# Side-chain changes in a nanobody against a transcriptional regulator

The target was a transcriptional regulator, possibly a single domain of it: MSNDLFRWRKQASADEWKRLASMAGTTVGYLNQIAYGFRRPSARKAEIIEVATRNFGAYQPVTKENLVFTIPRGKTA

The starting binder was this nanobody, numbered sequentially rather than by an antibody scheme: QLQLVESGGGLVQAGGSLRLSCTASGRLNDAGWFRQGPGKEREFVASIFGPDDFTYYADSVKGRFTISRDNAKNTLYLQMNSLKSEDTAVYYCAKSGRRLNILESAPLSSYDVWGKGTRVTVSS

Co-folded model of the target and the binder:
Amino acid sequence: MSNDLFRWRKQASADEWKRLASMAGTTVGYLNQIAYGFRRPSARKAEIIEVATRNFGAYQPVTKENLVFTIPRGKTA
Amino acid sequence: QLQLVESGGGLVQAGGSLRLSCTASGRLNDAGWFRQGPGKEREFVASIFGPDDFTYYADSVKGRFTISRDNAKNTLYLQMNSLKSEDTAVYYCAKSGRRLNILESAPLSSYDVWGKGTRVTVSS
Repeated sequence: MSNDLFRWRKQASADEWKRLASMAGTTVGYLNQIAYGFRRPSARKAEIIEVATRNFGAYQPVTKENLVFTIPRGKTA
Repeated sequence: QLQLVESGGGLVQAGGSLRLSCTASGRLNDAGWFRQGPGKEREFVASIFGPDDFTYYADSVKGRFTISRDNAKNTLYLQMNSLKSEDTAVYYCAKSGRRLNILESAPLSSYDVWGKGTRVTVSS
């Protein structure tokens, strides 16, 4: 099961992905790690990403709850 | 010392337009417009931030105001269309000394250099 940021990434162009990273004050690499399930963001980073997706206007936003509570790859509950 | 000087304010009838300018003595990077209406606290209007000049607007001005920047002239603009009496305020230009993310774009505490303001009065 992929997280909502992975869904968002699959819809987005490379330029849109870079723009999202800039809006969130982070890097494309960091966003990739979250989207592909290799990293769980802090609560603050998750909130920033949520607000950025809500203000982007193109795709269904990601929630901080989804990002914080989705278990990273290679880890079981 | 970086200095910010606003201009372009004045008296305008409701429905009219004004364009504010903010000229900086140095690079503007992440910057925004704020305003203070009579008897009100200073509030966020619009910001432009990040390497791709992302823009963010207060709900009360979306669709009517446009923030832009001319980096060659170190100048920030606010195009104000369809003005309402509620837009009457002193408008302030502000700049951050650091890169902002979307959550940091609206709070006043994110900005550390401020202009003296330019007055906009919208008559009904």

Every structure and outcome here came from computational prediction, and none was measured.

## D52S+L103H

We begin with binder Asp52 shortened to serine and Leu103 replaced by histidine. The starting design could not be placed reliably on the target, so we cannot say what either residue had touched. The variant ranked worse. Its placement was just as uncertain, leaving no contacts to explain the result, and the start remained our template, the best design so far.

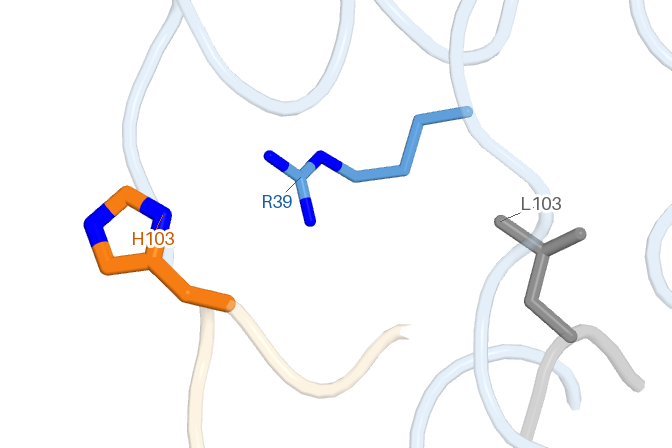
L103H near target Arg39, with the old binder laid onto the new pose, the old side chain in gray, the new in orange and the target residue in blue. These views use one predicted model apiece and draw its polar contacts as dashes; a bond that most other predictions lack is treated as absent in the text.

## N101V

Next, binder Asn101, which had no assignable partners, traded its polar amide for the branched hydrocarbon of valine. Predicted affinity fell. The nanobody still had no dependable position on the target, so the cause was unclear, and the change was dropped.

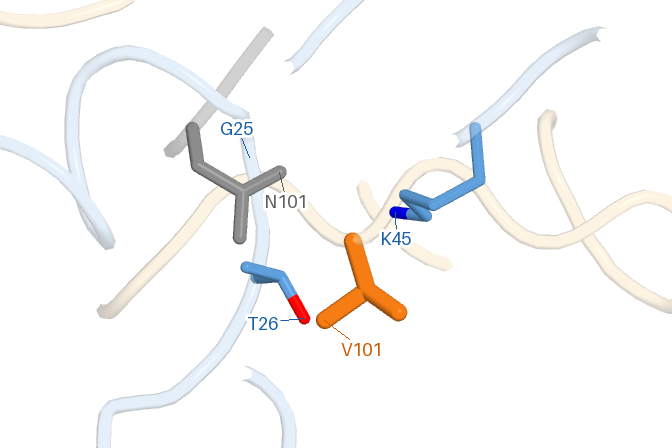
N101V with target Gly25, Thr26 and Lys45, the old binder laid onto the new pose.

## N101L+I102V

Here binder Asn101 became leucine while its neighbor Ile102 lost a carbon to become valine. Again, the old contacts were unknown. This pair was inferior by the score, and with the complex still unresolved, neither change could be singled out. The template stayed as it was.

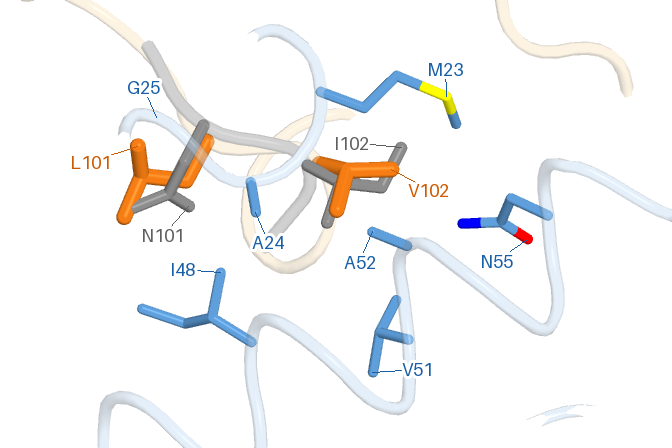
N101L+I102V among target Met23, Ala24, Gly25, Ile48, Val51, Ala52 and Asn55.

## F54V+L103I

Now consider two changes that kept hydrophobic character but altered shape. Binder Phe54 shrank to valine, and Leu103 became isoleucine, which branches closer to the backbone. Neither old residue had known contacts.

Predicted affinity rose sharply, and the nanobody took up a well-defined position. Its Val54 rested against target Arg19, Ser22 and Met23 on one helix, while its Ile103 met target Glu47, Ile48 and Val51 on another. The new shapes plausibly let both surfaces fit at once, although this variant alone could not divide the credit. Both changes entered the template.

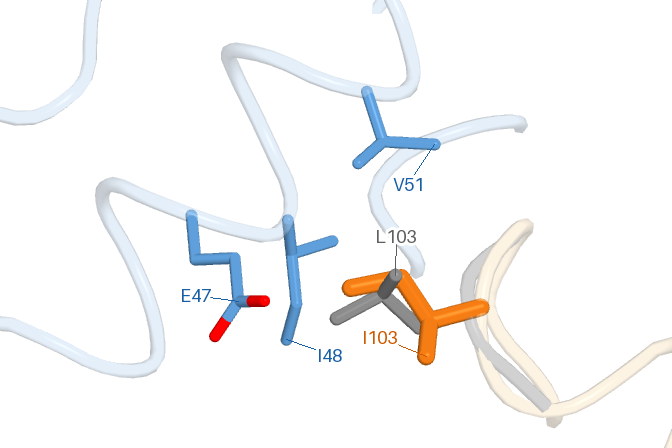
L103I beside target Glu47, Ile48 and Val51.

## N101V on the F54V+L103I template

Valine was then tried again at binder position 101. This time we could see that Asn101 lay against target Ala24 and Ile48. The variant ranked far worse, and its placement became unreliable. Two nonpolar partners might have seemed to invite valine, but its branching may have strained a loop shape that asparagine allowed. The template kept Asn101.

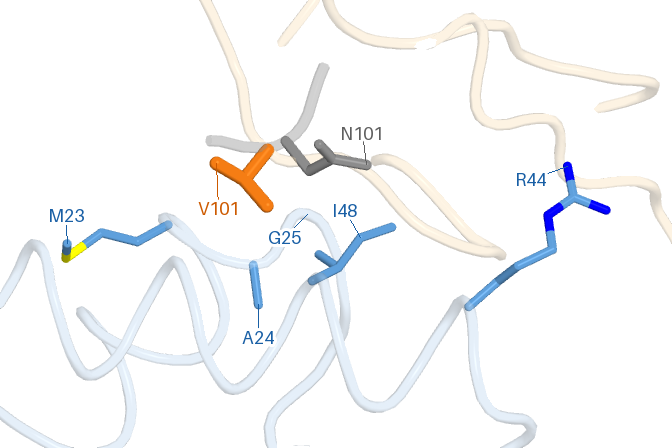
N101V surrounded by target Met23, Ala24, Gly25, Arg44 and Ile48.

## D52T+N101L

This variant put threonine at binder position 52 and leucine at 101. Asp52 had leaned on target Lys18 and formed a salt bridge with it, along with a backbone hydrogen bond to Arg19 and a hydrogen bond to Ser22. Asn101 had touched target Ala24 and Ile48.

The pair was predicted to impair binding severely and was set aside. No trustworthy contacts remained to inspect. Disturbing the polar network at 52 or crowding the loop at 101 could each have been responsible.

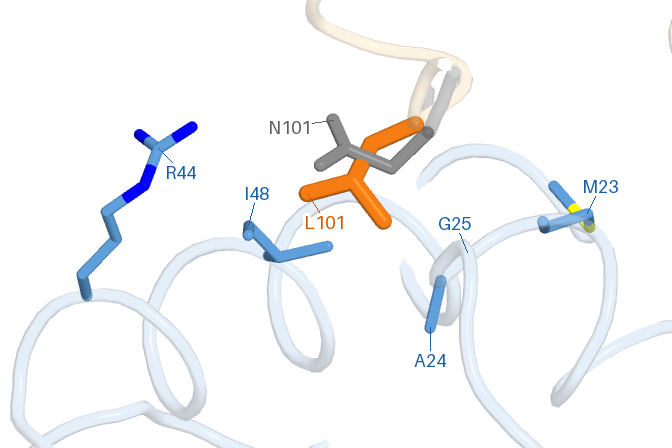
N101L with target Met23, Ala24, Gly25, Arg44 and Ile48, the variant laid onto the template's pose.

## R99N

Binder Arg99, which rested on Gly25 in a target loop, was changed to the shorter, neutral asparagine. Predicted affinity fell steeply, so arginine stayed. The complex was no longer well defined. Glycine leaves its backbone exposed for a long side chain to lie across, and asparagine may have lacked the reach or the charge needed there.

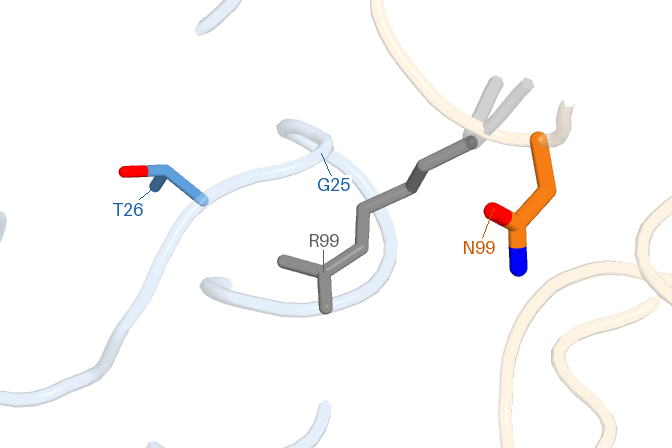
R99N near target Gly25 and Thr26, the variant laid onto the template's pose.

## I102M

Methionine next replaced binder Ile102. The isoleucine had nestled among target Met23, Val51, Ala52 and Asn55, with its backbone hydrogen-bonded to that of Met23. By the score, the variant was far inferior, and it was discarded. It also lacked a reliable position on the target. A compact, branched side chain probably wedged between the two helices in a way that the longer, more flexible methionine could not.

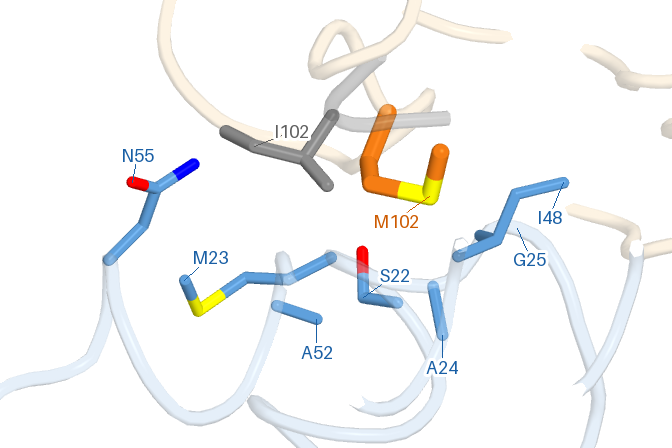
I102M amid target Ser22, Met23, Ala24, Gly25, Ile48, Ala52 and Asn55.

## Y56K

Binder Tyr56 only grazed target Asn55, and this variant exchanged its aromatic side chain for a positively charged lysine. The change was predicted to improve binding and joined the template. Yet Lys56 had no consistent partner on the target, so direct contacts did not explain the gain. Removing a bulky ring at the rim may have let the nearby residues settle.

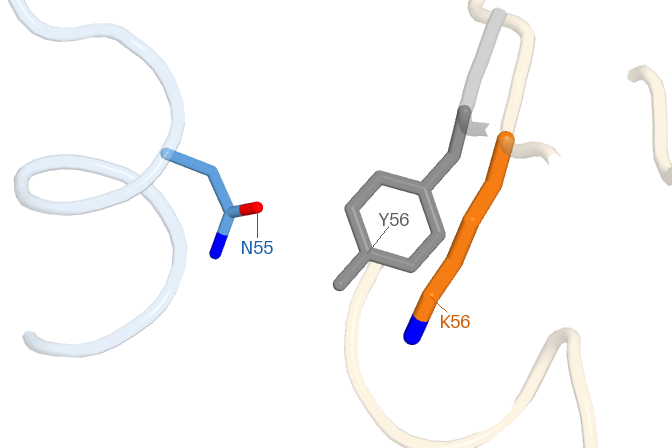
Y56K alongside target Asn55.

## E104R

What about reversing a charge? Binder Glu104, which formed a salt bridge with target Arg44, became arginine. This ranked far worse than the template, and the nanobody could no longer be placed with confidence. The likely reason was electrostatic, since an attractive pair had been replaced by two positive groups. Glutamate was retained.

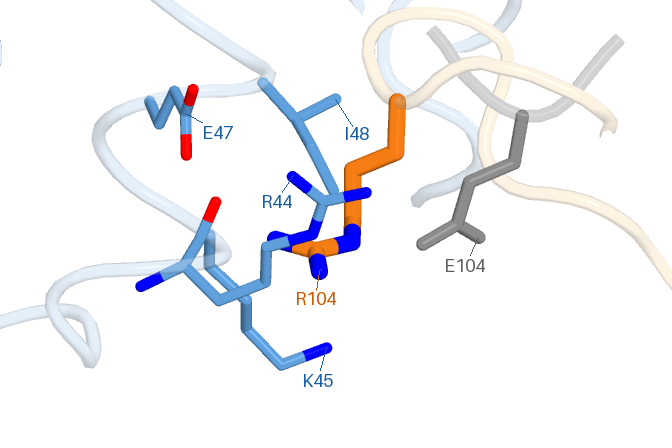
E104R with target Arg44, Lys45, Glu47 and Ile48, the variant laid onto the template's pose.

## V54F

Binder Val54, which in this template touched target Ser22 and Met23, was returned to the original phenylalanine. There was a large fall in predicted affinity. The ring contacted only Met23, and binder Asp52 lost its backbone hydrogen bond to target Arg19, suggesting that the extra bulk displaced the loop. Valine stayed. Because Ile103 was untouched, this comparison showed that position 54 mattered on its own.

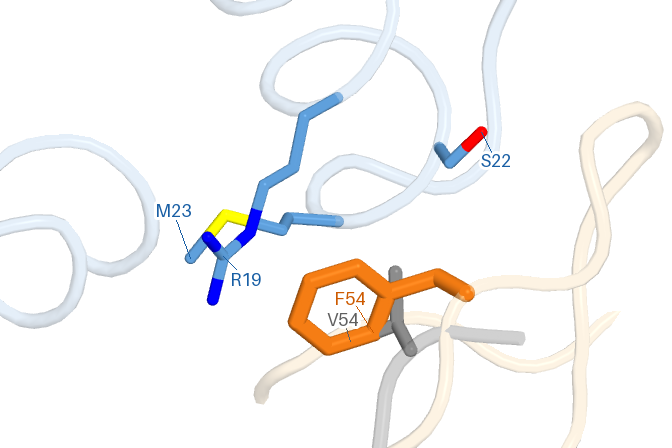
V54F facing target Arg19, Ser22 and Met23.

## D53N

Next door, binder Asp53 made only glancing contact with target Arg19. Changing it to asparagine removed the charge while preserving the size. The variant ranked about level with the template, which was kept. Asn53 brushed Arg19 just as lightly, so the negative charge apparently contributed little.

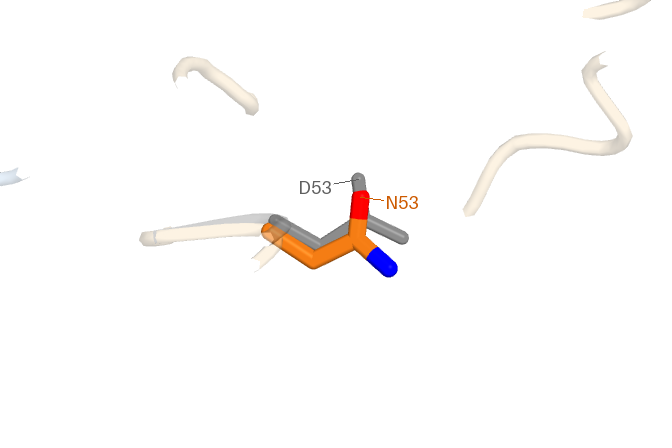
D53N, with no target residue close enough to be drawn.

## R99L

We return to binder Arg99 and its contact with target Gly25, now with hydrophobic leucine as the replacement. The change was predicted to impair binding greatly and was not adopted. No dependable arrangement of the complex emerged. Hydrocarbon alone seemed a poor substitute for arginine's long chain and charged tip.

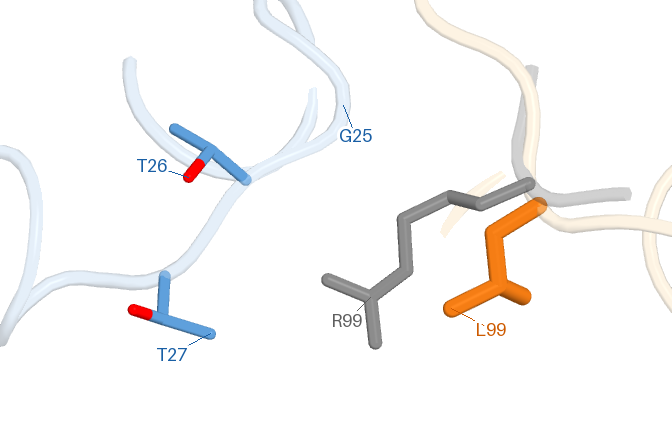
R99L near target Gly25, Thr26 and Thr27, the variant laid onto the template's pose.

## R99I

Isoleucine offered a different branching pattern in place of binder Arg99, over the same target Gly25. It proved far inferior by the score, again without a clear placement, and the template kept arginine. All three replacements had been both shorter and uncharged, so length, charge or both could have mattered. The contact with glycine did not by itself explain such large losses.

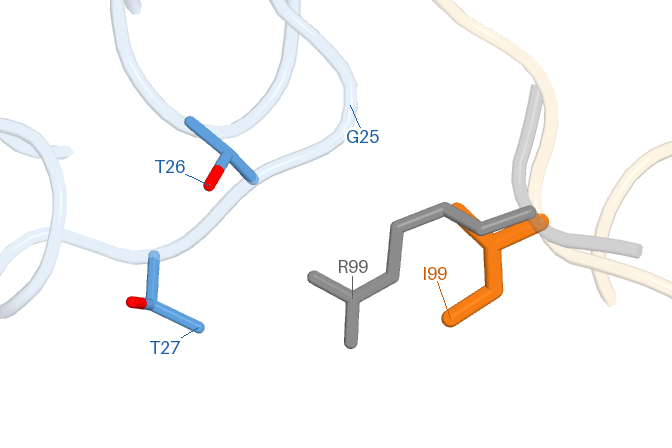
R99I beside target Gly25, Thr26 and Thr27, the variant laid onto the template's pose.

## V54L

Binder Val54, lying against target Ser22 and Met23, grew by one carbon to leucine. Predicted affinity fell a long way, and the template was unchanged.

Leu54 actually touched target Arg19 as well as Ser22 and Met23, but the damage showed elsewhere. Binder Phe49 parted from target Met23, binder Arg99 left target Gly25, and binder Asp52 lost its backbone hydrogen bond to target Arg19. As with phenylalanine, a larger side chain appeared to prop the interface open.

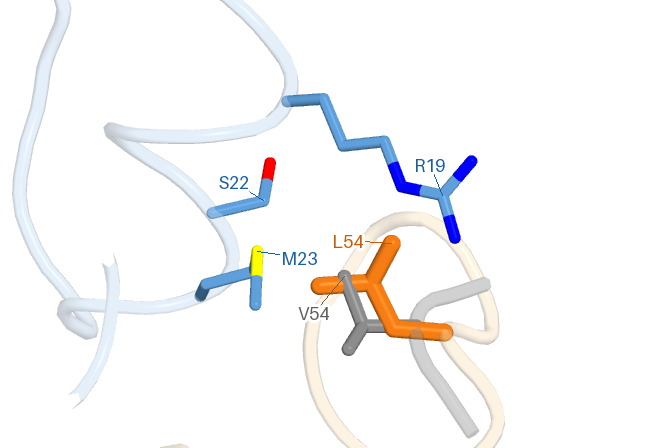
V54L against target Arg19, Ser22 and Met23.

## D52Q

Binder Asp52 was changed to the longer, neutral glutamine. In this template the aspartate had a backbone hydrogen bond to target Arg19 and a hydrogen bond to Ser22, but no longer showed its salt bridge with Lys18.

The variant ranked better and became the template. Gln52 lay along target Lys18, Arg19 and Ser22 and made a backbone hydrogen bond to Ser22. Its added reach probably let it cover more of the helix while remaining polar. The shorter serine and threonine had appeared in variants that ranked worse, though each came with a second change.

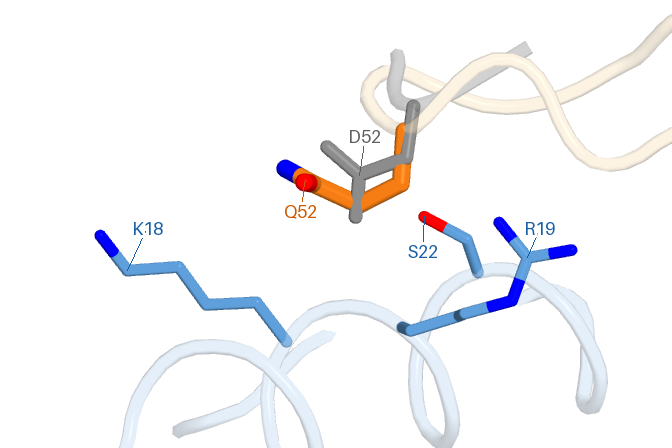
D52Q next to target Lys18, Arg19 and Ser22.

## D52Q+F54V+Y56K+L103I

The best design overall carried these four changes. It ranked far better than the start and had a confidently predicted interface.

Its sequence was: QLQLVESGGGLVQAGGSLRLSCTASGRLNDAGWFRQGPGKEREFVASIFGPQDVTKYADSVKGRFTISRDNAKNTLYLQMNSLKSEDTAVYYCAKSGRRLNIIESAPLSSYDVWGKGTRVTVSS

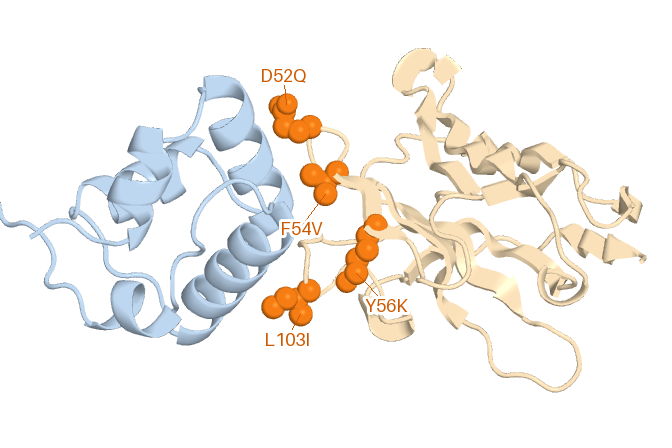
The whole final complex, with the target in pale blue, the binder in pale orange and the side chains that differ from the start as orange spheres.

So what did this target want from a binder? The predictions favored closely fitted nonpolar side chains across two helices. Binder Ile102 bridged target Met23 and the Val51 region, supported by a hydrogen bond between backbones, while binder Ile103 covered target Glu47, Ile48 and Val51. Binder Phe49 and a small valine at 54 also met target Met23. Phe49 was never varied, and position 103 never varied alone, so their roles were inferred mainly from contacts.

Around that core, the predictions favored polar binder residues: glutamine at 52 along the target's Lys18 to Ser22 stretch, arginine at 99 over its Gly25, asparagine at 101 against its Ala24 and Ile48, and glutamate at 104 opposite its Arg44. Lysine was preferred to tyrosine at binder position 56 without a steady contact, and position 53 accepted aspartate or asparagine.

The things to avoid in the binder, by these predictions, were extra bulk at 54, shorter neutral residues at 99, branched hydrophobic residues at 101, methionine at 102 and a positive charge at 104.